# Tuning a nanobody against a Bacteroidota DNA-binding protein

The target is a DNA-binding protein from Bacteroidota, or possibly one domain of it. Its site combines a helical surface with neighboring strands and loops, mixing nonpolar side chains with lysines and arginines.

Target sequence: MKPFTFDQIPKLMGKLLDKMDHIESLLKSIGPRQKTEDQLFSVNEAAQFLNLSVATLYSKVSRNEIPVFKKGKRLYFSKSELTAWIESGKMLTNEELVKRQL

Starting nanobody: QVQLQESGGGLVQAGGSLRLSCAASGSNVEDHQITWYRQAPGKQREWVATMIDEDDLLYASSVEGRFTLSRDNAKNTVYLQMNSLKPEDTAVYYCNLMDDYGQYWGQGTQVTVSS

Structure prediction before any mutation:
């Protein structure tokens, strides 16, 4: 560890402030997840949310095509996971393809 | 290992009845959702009915009022009673069990409804 002099303190403080600004920027970019607003849907609610019939929803479950989890004897669907599932089928614009690669 | 065996299919005239059985081993039918699917030649597999529990039954609109789910826990078997059968009900019927690790399928049983 290299000792530092009193004359170096202003520069070291500047570096610390820069690092703190960078950390703050990273924390802001993380953003809060909608964990507190996530909802669990029953089969009927998930079908309604997706604008699908219950029959279509079960057919997708049978093919492992849709995010679902089982608790006890019942199936549940996370609203956030269903939304992400819809977005994974999105036809991307050229602009969006450029953003995704960055 | 979970295994499912469907039985009770056959040839029946329109308006007739059949009872399909789904016998399970390696897992208890009372602990999981049991679902019937069917697949006609050249069509996608379609959902028919699901037993979540004895008092929580779901039916496709095309079969509601005509098909009835039941189960016998002692025989570890789920039944699909099919009444007022139509030619459109002709398909291979598959039983499905979903546990915490995945889905399990039987080999299917053929149902043929003649006009």
């Amino acid at each position: 560890m290299k000792p530092f002099t009193f004359d170096q303190i202003p520069k070291l403080m500047g570096k610390l402030l820069d690092k703190m600004d960078h950390i703050e920027s990273l924390l802001k970019s993380i953003g809060p997840r909608q964990k507190t607003e996530d909802q669990l849907f029953s089969v009927n609610e998930a079908a309604q949310f997706l604008n699908l019939s219950v029959a279509t929803l079960y057919s997708k479950v049978s093919r492992n095509e849709i995010p679902v989890f089982k608790k006890g004897k019942r199936l549940y669907f996370s609203k956030s996971e269903l939304t992400a599932w819809i977005e994974s089928g999105k036809m991307l614009t050229n602009e969006e393809l450029v953003k995704r690669q960055l | 290992q979970v295994q499912l065996q469907e039985s009770g299919g056959g040839l029946v005239q329109a308006g007739g009845s059949l009872r399909l059985s789904c016998a399970a081993s390696g897992s208890n039918v009372e602990d999981h959702q049991i679902t019937w699917y069917r697949q006609a030649p050249g069509k996608q597999r379609e959902w028919v009915a699901t037993m979540i529990d004895e008092d929580d039954l779901l039916y496709a609109s095309s079969v509601e009022g005509r098909f009835t789910l039941s189960r016998d826990n002692a025989k570890n078997t789920v039944y699909l009673q099919m009444n007022s059968l139509k030619p459109e009900d002709t398909a291979v019927y598959y039983c499905n069990l979903m546990d915490d690790y995945g889905q399990y399928w039987g080999q299917g049983t053929q149902v043929t409804v003649s006009s």

Numbering is sequential along each chain rather than by an antibody scheme. All structures and binding changes here are computed, and none has been confirmed by measurement. Every swap is in the binder, and each mutant is compared with the parent sequence, the best design so far.

## 1. D31→A, L58→E and D100→E

D31 in CDR1 only grazes target K70, G72 and K73. L58 in CDR2 rests on target Y58, and D100 in CDR3 forms a salt bridge with target K70. With these swaps introduced, predicted affinity rises, and all three carry forward.

A31 stays peripheral, E100 keeps the salt bridge, and E58 hydrogen-bonds to the tyrosine, while binder Q33 loses its bond to the target K73 backbone. A polar partner may suit the tyrosine's hydroxyl, but no swap can take the credit alone.

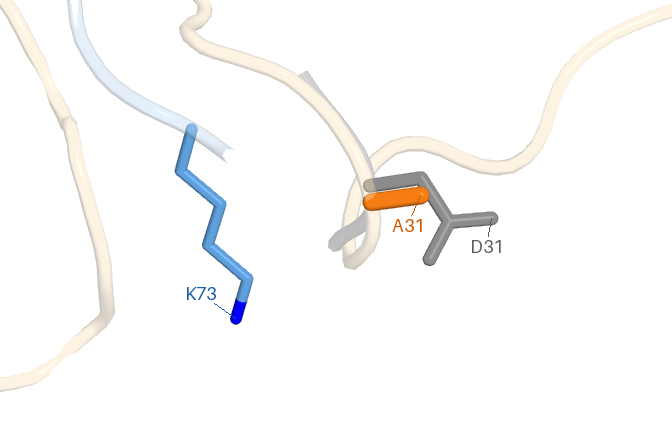
D31→A near target K73, with the old side chain gray, the new one orange and target residues blue. Each close-up shows one of several predicted models, with close polar atoms joined by dashes; only those that persist from model to model count as bonds in the text.

## 2. T50→M and E58→W

Both CDR2 residues meet target Y58, T50 by packing and E58 through a hydrogen bond. In this mutant, predicted recognition of the target is far poorer.

No reliable binding pose emerges. Two larger side chains may crowd the same tyrosine, and the glutamate's bonding group is gone.

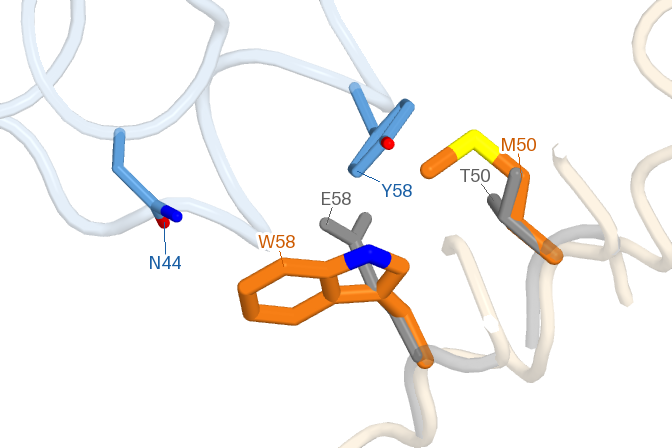
E58→W and T50→M overlaid on the parent's pose, with target N44 and Y58.

## 3. D56→E and Y101→R

D56 in CDR2 pairs with target R74, while Y101 in CDR3 has no lasting contact. The computed result is a gain in affinity, making this the parent sequence.

E56 keeps the salt bridge, R101 finds no consistent partner here, and binder I52 stops packing on target K73. Glutamate's extra reach might help, but the contacts do not explain the gain.

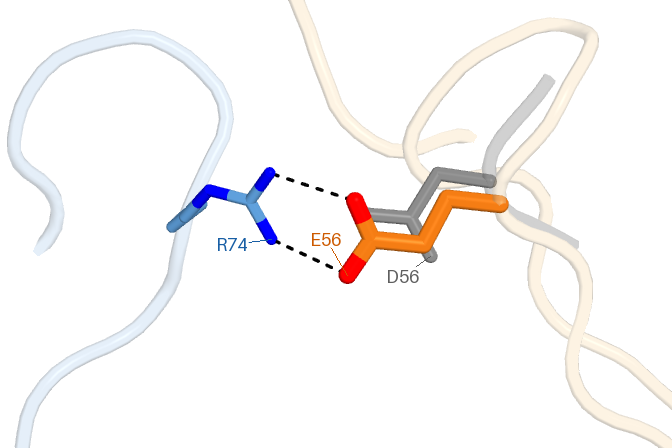
D56→E beside target R74.

## 4. T50→Y

T50 sits against the ring of target Y58. In the prediction, this swap seems to hurt binding badly.

The model cannot place the binder with confidence. This lone swap suggests that a spot suited to a compact threonine cannot take a large ring.

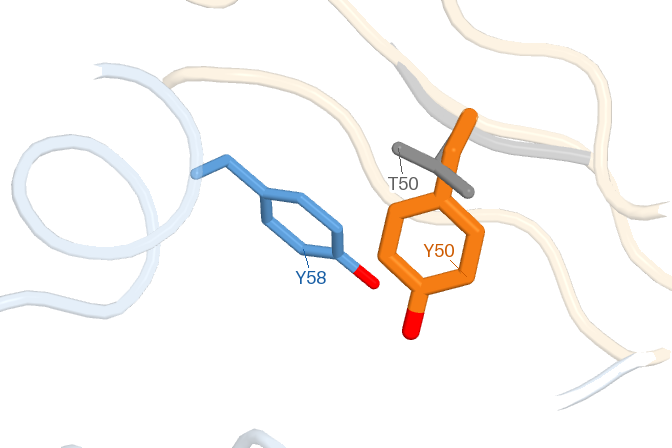
T50→Y beside target Y58.

## 5. Q33→A and T50→S

Q33 in CDR1 leans on target L75, and T50 on target Y58. The binder bearing both swaps is expected to stick far worse than the parent sequence.

Its placement is uncertain. Both swaps trim away packing surface, so smallness alone may not suffice at position 50, though A33 could equally be responsible.

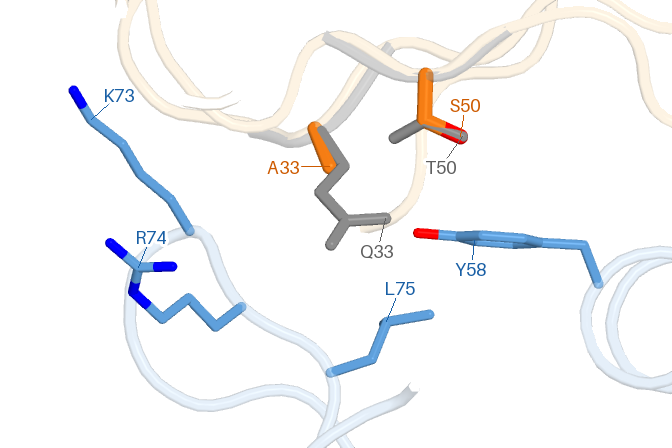
Q33→A and T50→S overlaid on the parent's pose, with target Y58, K73, R74 and L75.

## 6. Q103→L

Q103 in CDR3 hydrogen-bonds to target N64 and the backbone of target V61, and packs against target S62. This mutant is a worse predicted binder than the parent sequence.

L103 keeps the packing but loses the hydrogen bonds. Leucine has no amide, which is probably what this polar helix end needs.

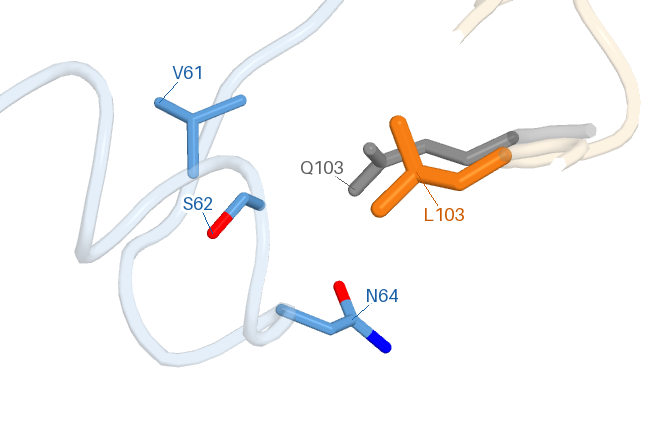
Q103→L with target V61, S62 and N64.

## 7. I52→L and D53→G

In CDR2, I52 lies against target R74, while D53 packs on target K73 and pairs with its charge. With these swaps introduced, modelled affinity falls sharply.

There is no dependable pose to inspect. Glycine removes the acid and may loosen the loop, while leucine's different branching could add to the cost.

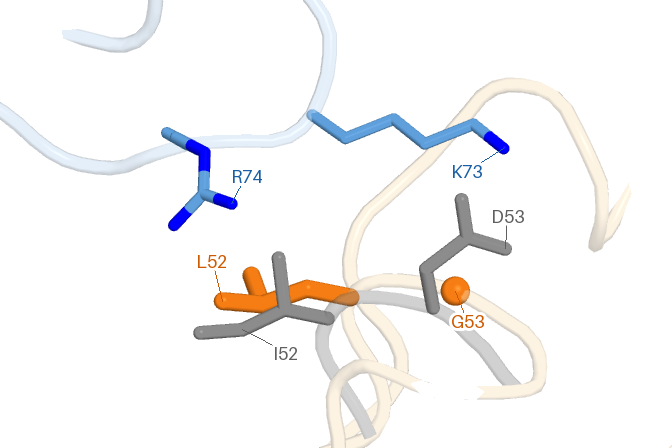
I52→L and D53→G with target K73 and R74.

## 8. A31→D, I34→M and E58→L

A31 skims target K70, G72 and K73, its CDR1 neighbor I34 makes no steady contact, and E58 bonds to target Y58. Predicted recognition is poorer in this mutant.

D31 remains marginal, M34 stays out of contact, and L58 trades the hydrogen bond for packing. Binder H32 stops packing on target K70. Yet binder Q33 gains bonds to target Y58 and the K73 backbone, and binder R45's backbone bonds to target R63. Undoing two swaps from mutant 1 may outweigh these additions, although M34 clouds the comparison.

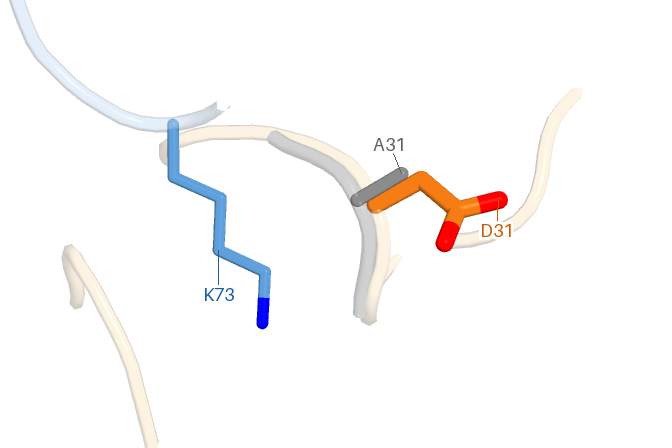
A31→D near target K73.

## 9. Q33→K, D53→S and D99→E

Q33 touches target L75, D53 pairs with target K73, and D99 in CDR3 just brushes target K70. The calculation gives a large loss in affinity.

No convincing complex forms in the model. Adding a lysine and removing an acid plausibly works against this positively charged stretch of the target.

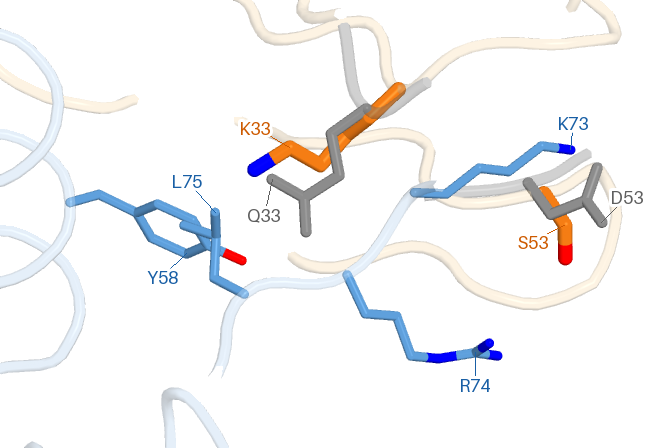
Q33→K and D53→S with target Y58, K73, R74 and L75.

## 10. A31→H and T50→K

A31 lies at the fringe of target K70, G72 and K73, and T50 packs on target Y58. This pair seems to hurt predicted binding severely.

The pose is unresolved. H31 may contribute, but every replacement of T50 so far accompanies a large drop, suggesting that threonine's short, branched shape matters.

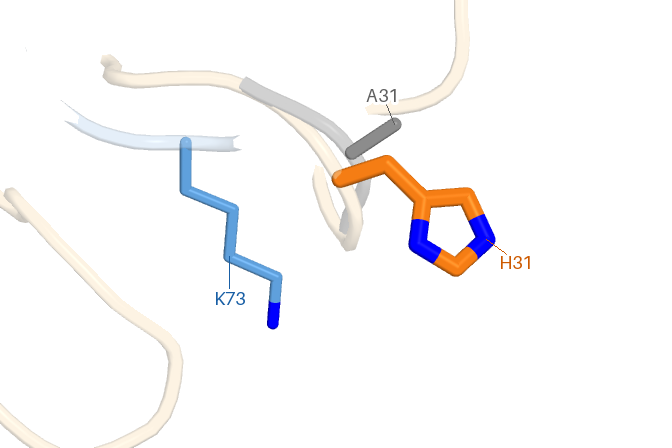
A31→H overlaid on the parent's pose, near target K73.

## 11. E58→Y and Q103→V

E58 bonds to target Y58, while Q103 bonds to target V61 and N64 and rests on S62. This binder is predicted to stick much less well than the parent sequence.

It has no trustworthy placement. Valine, like leucine, cannot replace the glutamine's hydrogen bonds, and a ring at binder position 58 may add crowding.

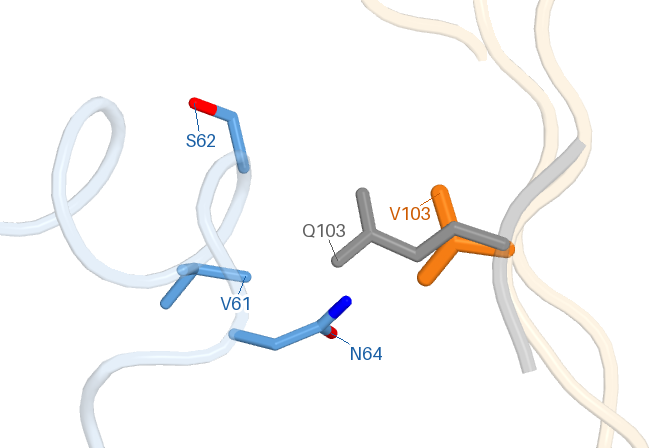
Q103→V overlaid on the parent's pose, with target V61, S62 and N64.

## 12. I52→V, D99→H and Q103→F

I52 packs on target R74, D99 hardly reaches target K70, and Q103 engages target V61, S62 and N64. The mutant is a far worse computed binder than the parent sequence.

The model settles on no clear pose. Losing the amide at 103 again is a likely contributor, but the other swaps cannot be cleared.

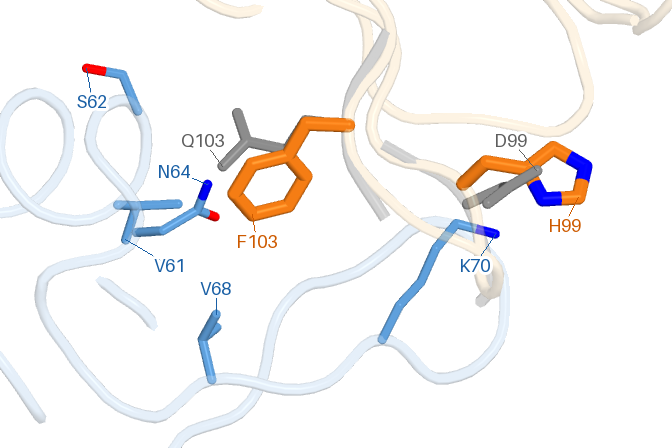
Q103→F and D99→H overlaid on the parent's pose, with target V61, S62, N64, V68 and K70.

## 13. M98→L

M98 in CDR3 makes a nonpolar contact with target L75. With leucine introduced, predicted affinity falls.

L98 still touches L75, and adds packing and a backbone hydrogen bond to target K70. These contacts do not explain the loss, though the shorter, branched side chain may fill the space less well.

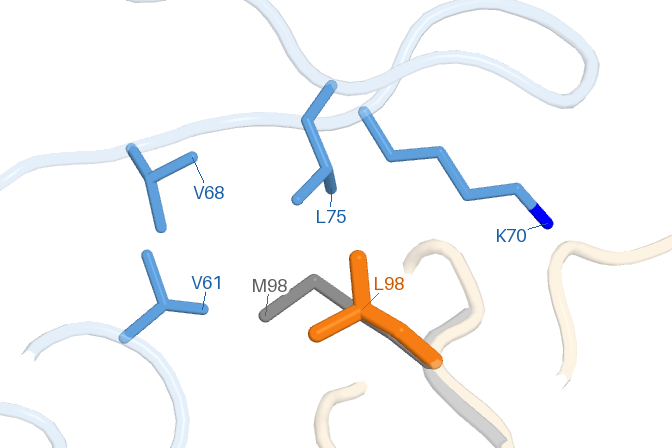
M98→L with target V61, V68, K70 and L75.

## 14. M98→K and E100→L

M98 rests on target L75, and E100 forms a salt bridge with target K70. Modelled recognition is much poorer in this mutant.

The binding arrangement is unclear. Placing a positive charge against a nonpolar patch while removing the acid beside K70 is probably unfavorable on both fronts.

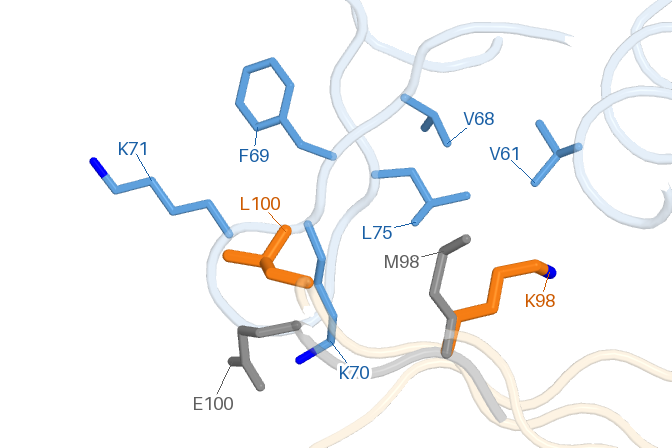
M98→K and E100→L overlaid on the parent's pose, with target V61, V68, F69, K70, K71 and L75.

## 15. H32→N, E54→D and M98→F

H32 in CDR1 bonds to and packs on target K70, E54 in CDR2 has no regular partner, and M98 touches target L75. The prediction is a gain in affinity, and all three swaps enter the parent sequence.

N32 preserves the histidine's contacts, D54 remains unpartnered, and binder Q103 stops packing on target S62. F98 spreads across target V61, V68, K70 and L75. Its broad ring may fill this largely nonpolar patch better than methionine or leucine, though it is not tested alone.

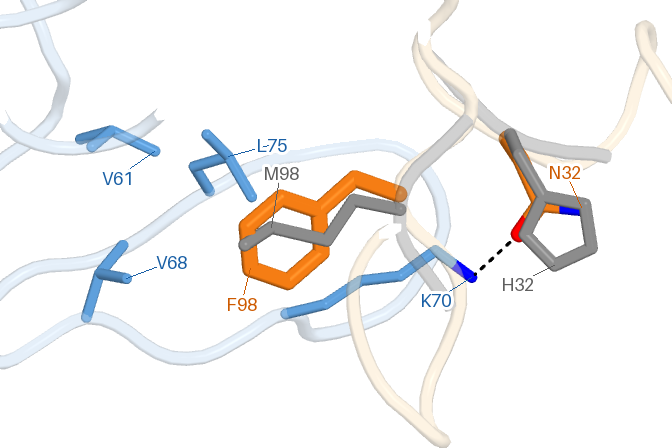
M98→F and H32→N with target V61, V68, K70 and L75.

## 16. N32→S

N32 hydrogen-bonds to target K70 and packs against it. The swap seems to hurt binding in the model.

S32 scarcely reaches the lysine, although the backbone of binder A31 picks up a bond to it. Serine is probably too short to do the job that asparagine and histidine both manage.

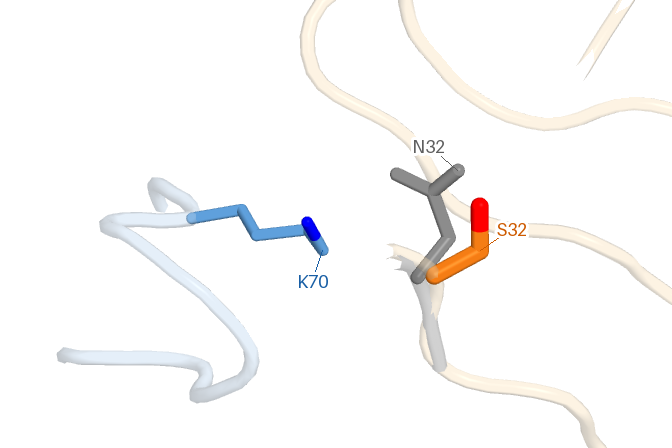
N32→S beside target K70, with the old binder overlaid on the new pose.

## 17. D99→I

D99 has only a glancing contact with target K70. The binder bearing isoleucine is expected to stick better than the parent sequence, and the swap is kept.

I99 is just as peripheral, but binder Q33 gains hydrogen bonds to target Y58 and the backbones of target K73 and L75. The benefit may be indirect, with isoleucine shifting CDR3 so that CDR1 seats better.

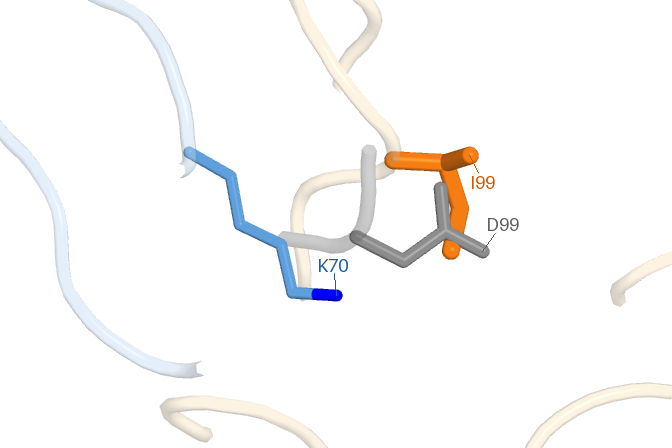
D99→I near target K70, with the old binder overlaid on the new pose.

## What this target wants

Mutant 17 is the best design, with a confidently modelled interface and far better predicted binding than the start. It carries D31→A, H32→N, E54→D, D56→E, L58→E, M98→F, D99→I, D100→E and Y101→R.

Final sequence: QVQLQESGGGLVQAGGSLRLSCAASGSNVEANQITWYRQAPGKQREWVATMIDDDELEYASSVEGRFTLSRDNAKNTVYLQMNSLKPEDTAVYYCNLFIERGQYWGQGTQVTVSS

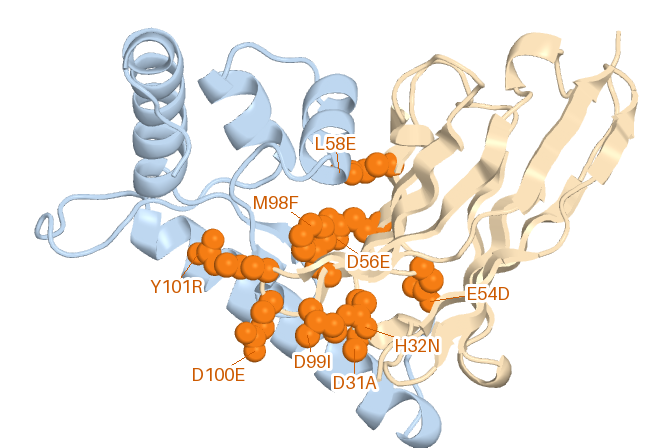
The final complex, with the target pale blue, the binder pale orange and side chains that differ from the start as orange spheres.

The predictions favor a close fit around target Y58, using compact T50, polar Q33 and E58, and framework aromatics Y37 and W47. They also favor a broad nonpolar side chain, here F98, over target V61, V68 and L75. Binder position 32 needs a polar group long enough to reach target K70, and position 103 an amide for target N64 and the V61 backbone.

Acids in CDR2 suit the target's positive charges. In the final model, binder D53, D54 and D55 pair with target K15, D53 also with K73, D54 with K11, and E56 with R74. Binder R101 now meets target F69 and E81, while E100 holds target K70 through a backbone bond. Acid is not needed everywhere, since isoleucine beats aspartate at 99.

The predictions argue against replacing T50, putting nonpolar residues at 103, serine at 32 or leucine at 98. Removing the acid at 53, adding lysine at 33 or 98, and placing rings at 58 also look risky, though those swaps appear only in combination.